Side-chain swaps in a minibinder against a Comamonas fucosyltransferase

The target, a 4-alpha-L-fucosyltransferase from Comamonas or one domain of it: MNTDIMRVEFSHHIDASEADAEGFYEYYYEYDIYRFTLGGLSLVVRSYSDTWEQASVLRLEEAGKSRPLQPKDLKMPLVQQAREHLQSLGKQELRWFNPRHARYDPL

The starting minibinder, 86 residues long: QNLSEVRRFSNVSEFLRAFLRFLRGGVPFRVRLFSEEDGFRLVVDVDASRLSKEERRDIREAIRDYVELFGSEFIKEIEVEFYESQ

The two are predicted to dock like this:
């Protein structure tokens, strides 16, 4: 059966240091990963729990290989449909990982 | 820029050179590399004296995203530490 429907996969993660002797964490980050798949191509997005209205597009994946996005990728159907889905969840501040510098660019 | 600038690297030295370029233009930093049993541990010390809490998270996560994408063959552990200059 062939379909043009984007698949959405969701997972929840905690990335934390070990607690010290007093029970404090050096860092504690809680976030969701969304994986959007259309036509064999996947888009990976991360959204932190304490800034839940924000999401960062991290990379594209195809056949087990990953690559960063380029500016021209932002208009592809997968990215546009993922953007619409994220906005329907209330995620209005969308950014993307641009490997040219150590920060995220507005989408 | 084209995809060739983000190609897979042949060794940790080539990765590190590209990684330092990725960090340039941001805040002051120091990179330390340690040999471990099954690869390398990378420690990035970032001067956070002018960074908000959110900016610290963004920098830490951008560094980790870069290493995951381009450095996972060599770097088995990554730590980002912040210090305040003075």
């Amino acid at each position: 059966m062939n379909t043009d429907i984007m698949r959405v996969e969701f997972s929840h993660h905690i990335d934390a240091s070990e607690a010290d002797a007093e029970g404090f964490y050096e860092y504690y980050y809680e976030y969701d990963i969304y994986r959007f798949t259309l036509g064999g191509l996947s888009l990976v997005v991360r959204s932190y729990s304490d800034t839940w209205e924000q999401a960062s597009v991290l990379r594209l994946e195809e056949a087990g290989k990953s690559r960063p996005l380029q500016p021209k990728d932002l208009k592809m159907p997968l990215v546009q449909q993922a953007r619409e889905h994220l906005q329907s969840l209330g995620k209005q501040e969308l950014r993307w990982f641009n490997p040219r510098h150590a920060r995220y660019d507005p989408l | 820029q084209n995809l060739s600038e983000v190609r897979r690297f042949s060794n940790v030295s080539e990765f590190l050179r590209a990684f330092l370029r990725f960090l340039r233009g941001g805040v002051p930093f120091r990179v330390r590399l340690f040999s471990e049993e099954d690869g390398f541990r990378l420690v990035v010390d970032v001067d956070a004296s002018r960074l908000s809490k959110e900016e610290r998270r963004d920098i830490r996560e951008a560094i980790r995203d870069y290493v995951e994408l381009f450095g996972s063959e060599f770097i088995k552990e990554i730590e980002v530490e912040f210090y305040e200059s003075q």

The binder rests mainly on its second helix, which meets charged and aromatic target side chains on the strands (Tyr29, Arg46, Tyr48, Arg95) and a loop running from Phe97 to Tyr104. All structures here are computed, and every statement about binding comes from a predicted rating of the interface, with nothing measured. Each design applies one or more swaps to the running best, initially the starting binder. Swaps always name binder positions.

What happens with R57I, A62F and L69Y? Binder Arg57 forms a salt bridge with target Asp50, hydrogen-bonds to Thr51 and lies against Tyr29 and Tyr48. Binder Ala62 meets target Ala102 and Tyr104, while Leu69 rests on target Ser66, Arg67, Pro68 and Phe97.

Prediction: The design ranks far lower and has no reliable placement. Isoleucine cannot replace arginine's polar bonds, and the added rings may crowd the interface, but the effects cannot be separated.

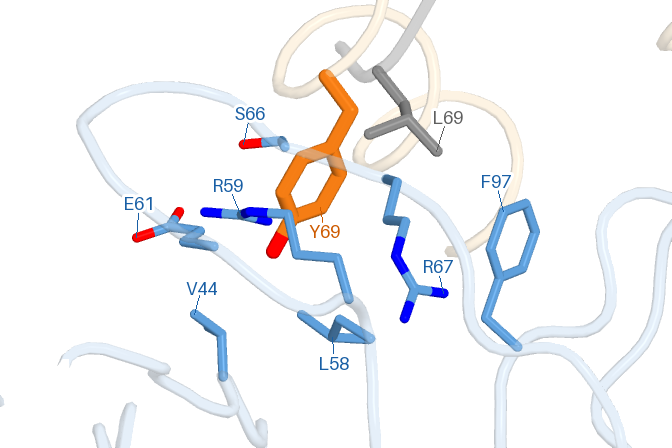
L69Y near target Arg59, Arg67 and Phe97, overlaid on the earlier pose, with old side chains gray, new ones orange and target residues blue. Here and below, any dashes link polar atoms that lie close in one sampled model; some don't hold up in repeat predictions, and the text doesn't count them.

How do D58N, I59R, R60Y and D65E fare? Binder Asp58 pairs with target Arg95, Ile59 grazes target Ala102, and Arg60 lies on target Tyr29. Binder Asp65 pairs with target Arg46, hydrogen-bonds to Tyr104 and touches Phe97.

Prediction: A much weaker binder is expected, and its pose is uncertain. Neutralizing one acid and lengthening another may disturb both salt bridges.

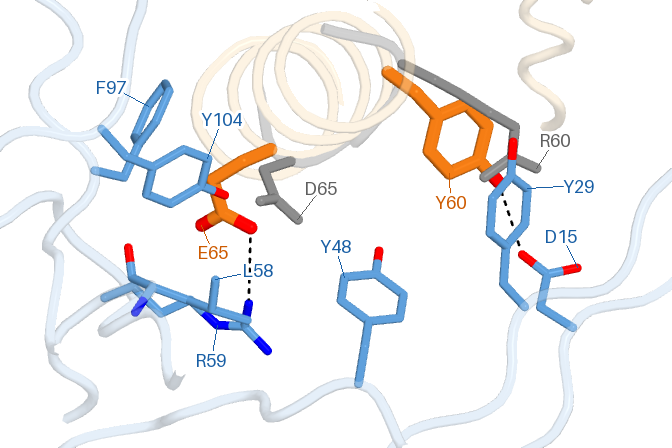
D65E and R60Y with target Tyr29, Tyr48, Phe97 and Tyr104.

What about Q1K, R60E and D65A? Binder Gln1 brushes target Gln70, Arg60 contacts target Tyr29, and Asp65 links target Arg46 and Tyr104.

Prediction: This design scores far below the running best, without a dependable pose. Alanine has no carboxylate to offer target Arg46, a plausible cause, though the charge reversal at 60 could also matter.

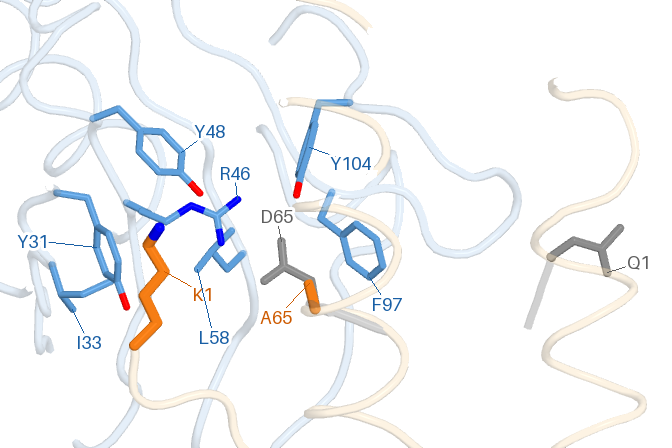
Q1K and D65A on the earlier pose, with target Arg46, Phe97 and Tyr104.

Where do E54K, I59T and R60Q lead? Binder Glu54 hydrogen-bonds to target Gln54 and sits near the like-charged target Glu93. Binder Ile59 skims target Ala102, and Arg60 leans on target Tyr29.

Prediction: The design ranks lower, and its position is unresolved. Any relief of repulsion from target Glu93 seems insufficient to offset the other changes.

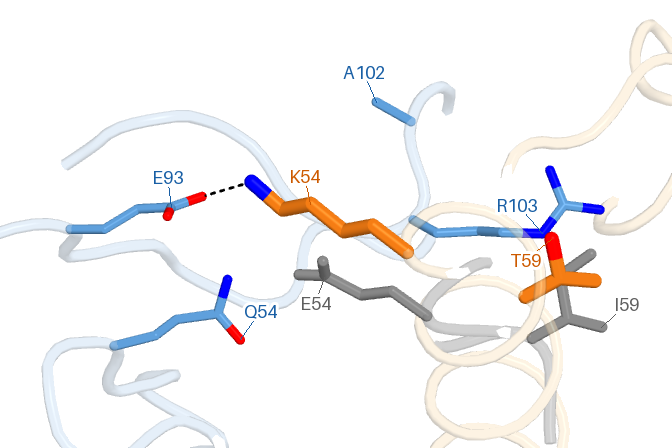
E54K and I59T with target Gln54, Glu93 and Ala102.

What does D58E do alone? Binder Asp58 forms a salt bridge with target Arg95 and touches Tyr104.

Prediction: It scores below the running best, with no trustworthy pose. The charge is unchanged, so the extra methylene may put the carboxylate in a poorer position for target Arg95.

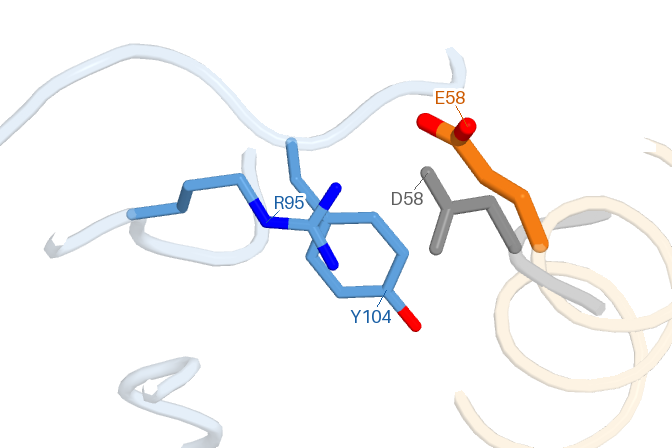
D58E with target Arg95 and Tyr104.

How about L23M, D58F, Y66W and F70V? Binder Leu23 grazes target Ala102, and Asp58 pairs with target Arg95. Binder Tyr66 covers target Phe97 and Pro99, while Phe70 covers target Pro68 and Pro99.

Prediction: The design is expected to be a far weaker binder and cannot be placed with confidence. Losing a salt bridge while resizing two packing residues is a likely explanation.

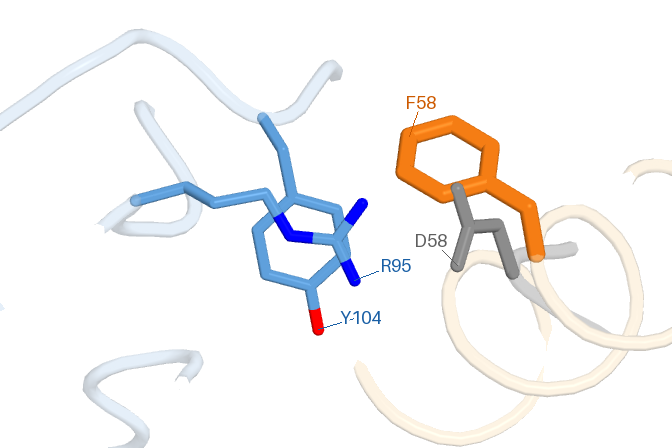
D58F with target Arg95 and Tyr104.

What follows from F22A, I59Y, A62I and F70V? Binder Phe22, on the first helix, contacts target Phe97, Pro99, His101 and Ala102. Binder Ile59 and Ala62 lie by target Ala102, Ala62 also meets Tyr104, and Phe70 rests on target Pro68 and Pro99.

Prediction: The design ranks lower. Binder Ile62 reaches target Ala102, Arg103 and Tyr104, but Ala22 makes only glancing contact, and neither Tyr59 nor Val70 holds any. Binder Tyr66 also loses target Pro99. Removing two aromatic rings probably costs more packing than isoleucine adds.

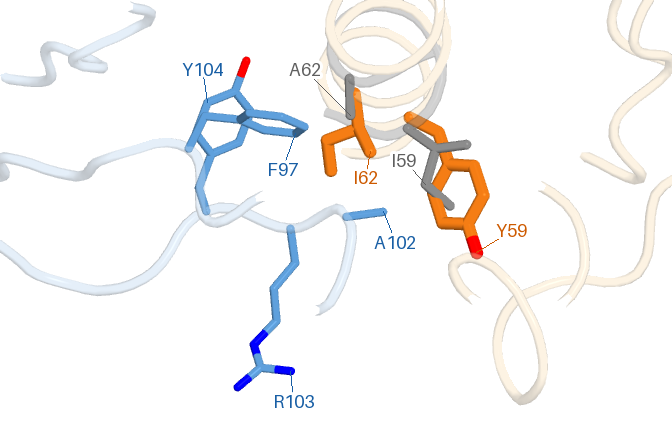
A62I and I59Y with target Phe97, Ala102, Arg103 and Tyr104.

How does A62L fare by itself? Binder Ala62 touches target Ala102 and Tyr104, with a backbone hydrogen bond to the latter.

Prediction: It ranks about level with the running best, which stays in place. Leucine keeps that bond and adds target Phe97 and Arg103. Elsewhere, binder Phe22 loses target His101 and binder Glu54 loses its bond to target Gln54, so gains and losses may cancel.

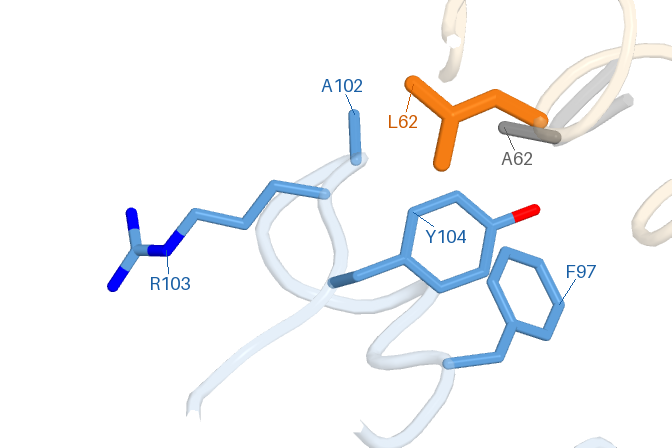
A62L with target Phe97, Ala102, Arg103 and Tyr104.

What comes of L3A, R57T, I59R and E61K? Binder Leu3 touches target Arg67, Arg57 pairs with target Asp50, and Ile59 brushes target Ala102. Binder Glu61 pairs with target Arg46 and hydrogen-bonds to Tyr48.

Prediction: The design scores far below the running best and has no settled pose. Threonine cannot form the salt bridge, and lysine would put positive charge beside target Arg46, so charge mismatch is a reasonable suspect.

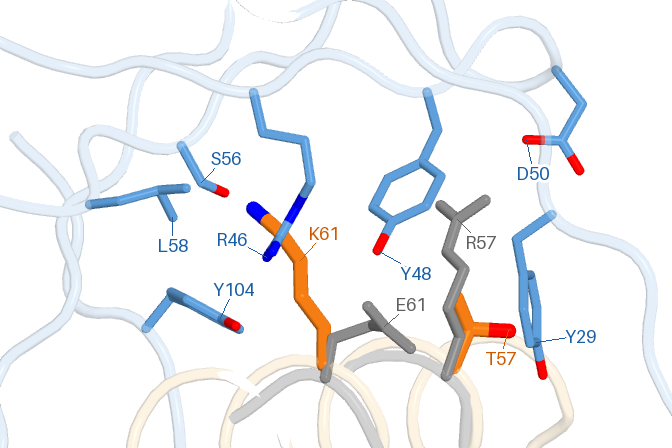
R57T and E61K on the earlier pose, with target Arg46, Tyr48 and Asp50.

And F22I, R60Q, L69P and F70H? Binder Phe22, Leu69 and Phe70 together cover target Pro68, Phe97 and Pro99, while Arg60 meets target Tyr29.

Prediction: A far weaker binder is expected, its placement uncertain. Proline lacks the backbone NH that a helix relies on and may distort this one, while the swaps at 22 and 70 reduce nonpolar surface.

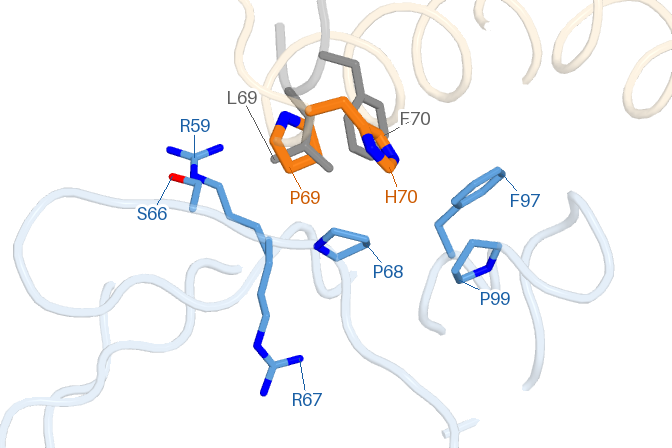
L69P and F70H with target Arg67, Pro68, Phe97 and Pro99.

How do R57F, R60E, E68Y and F70N compare? Binder Arg57 bonds to target Asp50 and Thr51, and Arg60 lies on target Tyr29. Binder Glu68 grazes target Arg59, and Phe70 contacts target Pro68 and Pro99.

Prediction: The design ranks much lower, with no reliable pose. It removes two positive charges near target Asp50 and Asp15, as well as a ring over the prolines; any of these could contribute.

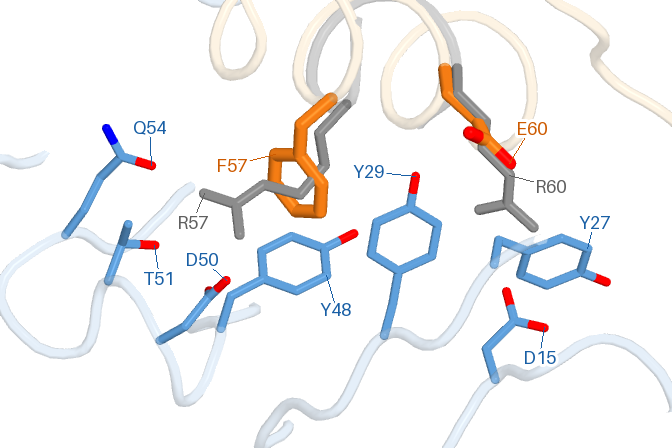
R57F and R60E on the earlier pose, with target Asp15, Tyr29 and Asp50.

What is the effect of R64L? Binder Arg64 has no consistent contact with the target.

Prediction: It scores below the running best. Leucine makes no lasting contact either, so the contacts leave this result unexplained.

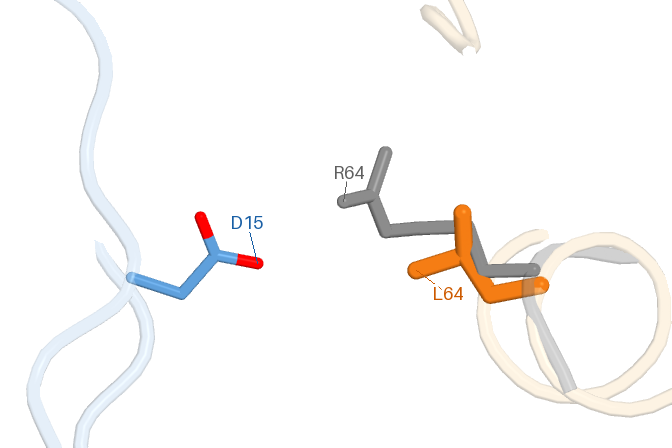
R64L with target Asp15.

What happens with N2D, L3F and E81K? Binder Leu3, in the opening loop, touches target Arg67. Binder Asn2 and the strand residue Glu81 have no regular partners on the target.

Prediction: The design is expected to be a stronger binder and becomes the running best, with all three swaps carried forward. Binder Phe3 spreads across target Leu41, Leu60, Glu61, Glu62, Lys65, Ser66 and Arg67. Binder Asp2 brushes target Arg67, and Lys81 stays clear. A broad ring suits the leucines and the hydrocarbon stems of the charged residues, a plausible source of the gain, though L3F is not tested alone.

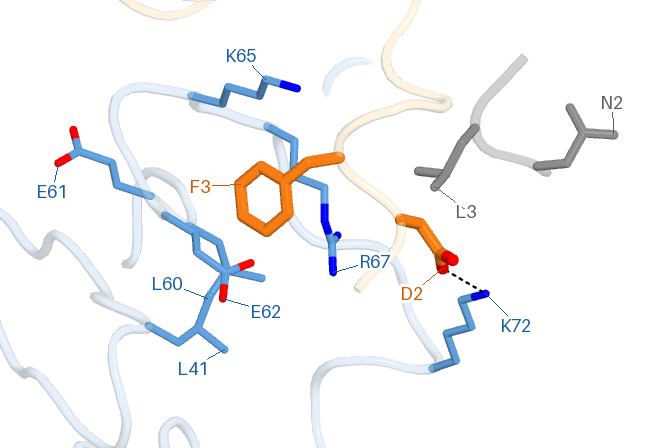
L3F and N2D, old and new binders superimposed, with target Leu41, Leu60, Lys65 and Arg67.

What does E61D do? Binder Glu61 pairs with target Arg46 and hydrogen-bonds to Tyr48, and in the running best it also lies near the like-charged target Asp15.

Prediction: It ranks higher and is kept. Aspartate preserves both bonds, no longer sits close to target Asp15, and gains packing and a backbone hydrogen bond with target Tyr104, although binder Asp58 loses that tyrosine. The shorter acid probably fits better and meets less repulsion.

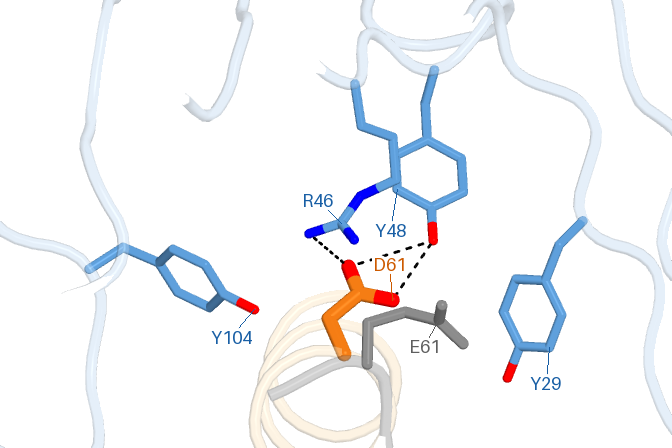
E61D with target Tyr29, Arg46, Tyr48 and Tyr104.

Where do E5D, E36L, A62L and E68F lead? Binder Glu5 and Glu36 sit in loops without stable target contact. Binder Ala62 meets target Tyr104, and Glu68 skims target Arg59.

Prediction: The design scores above the running best and replaces it, keeping all four swaps. Binder Leu62 contacts target Phe97, Ala102, Arg103 and Tyr104, Phe68 lies against target Arg59, and the loop residues remain unengaged. Added packing may explain the gain, but A62L alone was neutral in the starting binder, so no single swap earns the credit.

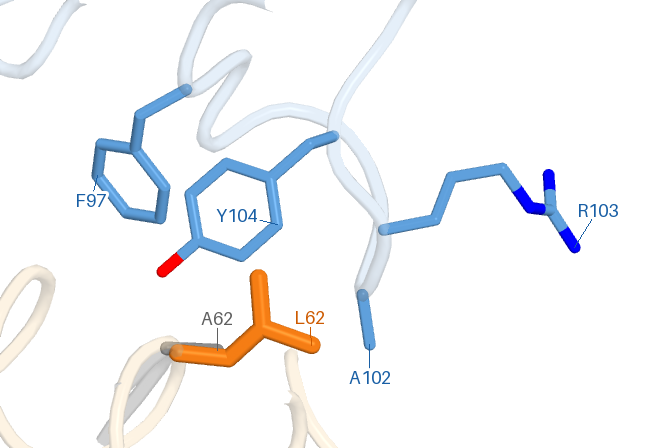
A62L with target Phe97 and Ala102 through Tyr104.

How does F70Y compare? Binder Phe70 rests on target Pro68 and Pro99.

Prediction: It scores about the same and is not carried forward. Tyrosine retains target Pro99 but loses Pro68, and its hydroxyl appears to add nothing useful.

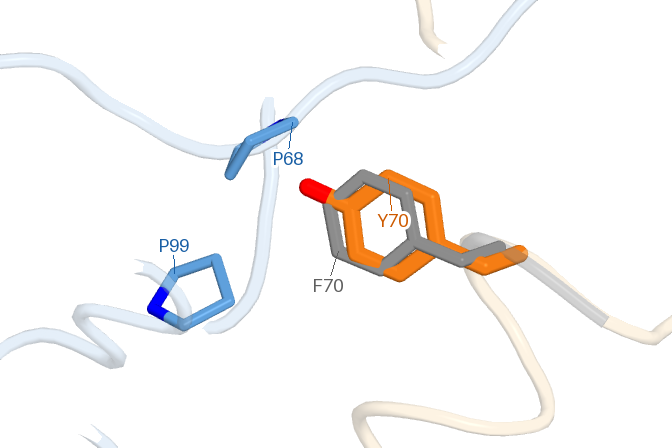
F70Y with target Pro68 and Pro99.

What about F3M, D61N and Y66H? Binder Phe3 covers the target patch around Leu41 and Leu60. Binder Asp61 bonds to target Arg46, Tyr48 and Tyr104, and Tyr66 lies on target Phe97 and Pro99.

Prediction: The design ranks far lower. Binder Met3 makes no lasting contact, and His66 only grazes target Phe97. Binder Asn61 keeps the hydrogen bond to target Tyr48 but loses the salt bridge and the backbone bond. All three losses probably contribute.

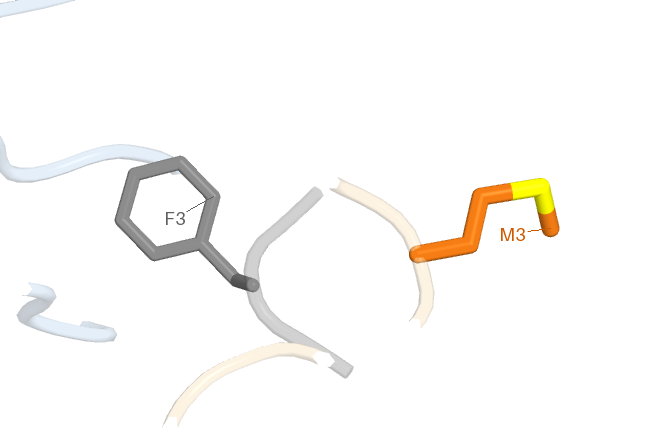
F3M with old and new binders superimposed and no target residue near enough to draw.

The best design overall carries N2D, L3F, E5D, E36L, E61D, A62L, E68F and E81K. It is expected to be a much stronger binder than the start, and its interface is modelled with confidence.

Its sequence: QDFSDVRRFSNVSEFLRAFLRFLRGGVPFRVRLFSLEDGFRLVVDVDASRLSKEERRDIRDLIRDYVFLFGSEFIKEIEVKFYESQ

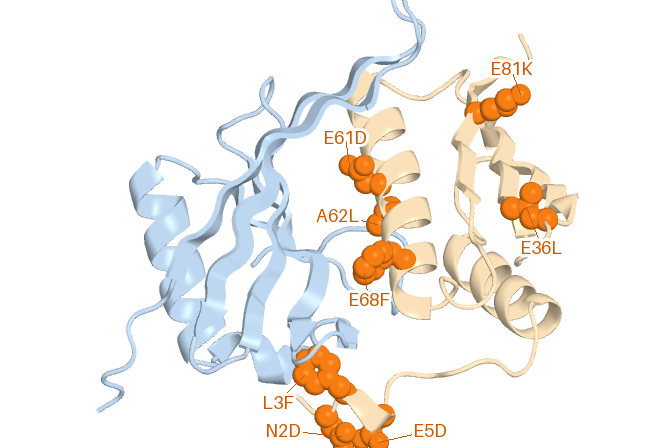
The final complex, target pale blue and binder pale orange, with side chains that differ from the start as orange spheres.

For this target, the predictions favor a binder helix with matched charges. Binder Arg57 and Arg60 face target Asp50 and Asp15 while lying on Tyr29. Binder Asp58 answers target Arg95, and Asp61 and Asp65 share target Arg46. Single swaps support aspartate over glutamate at 58 and 61, and arginine over leucine at 64.

Around these charges, the predictions favor broad nonpolar contact, though the evidence comes mostly from combined swaps. Aromatic rings at binder 22, 66 and 70, with leucine at 69, cover target Phe97 and the prolines. Binder Phe3 covers the patch by target Leu41 and Leu60, Phe68 meets target Arg59, and leucine is accommodated at 62. The changes to avoid, judging by the lower-ranked designs, are removing or reversing the paired charges, shrinking the rings and putting proline in the helix.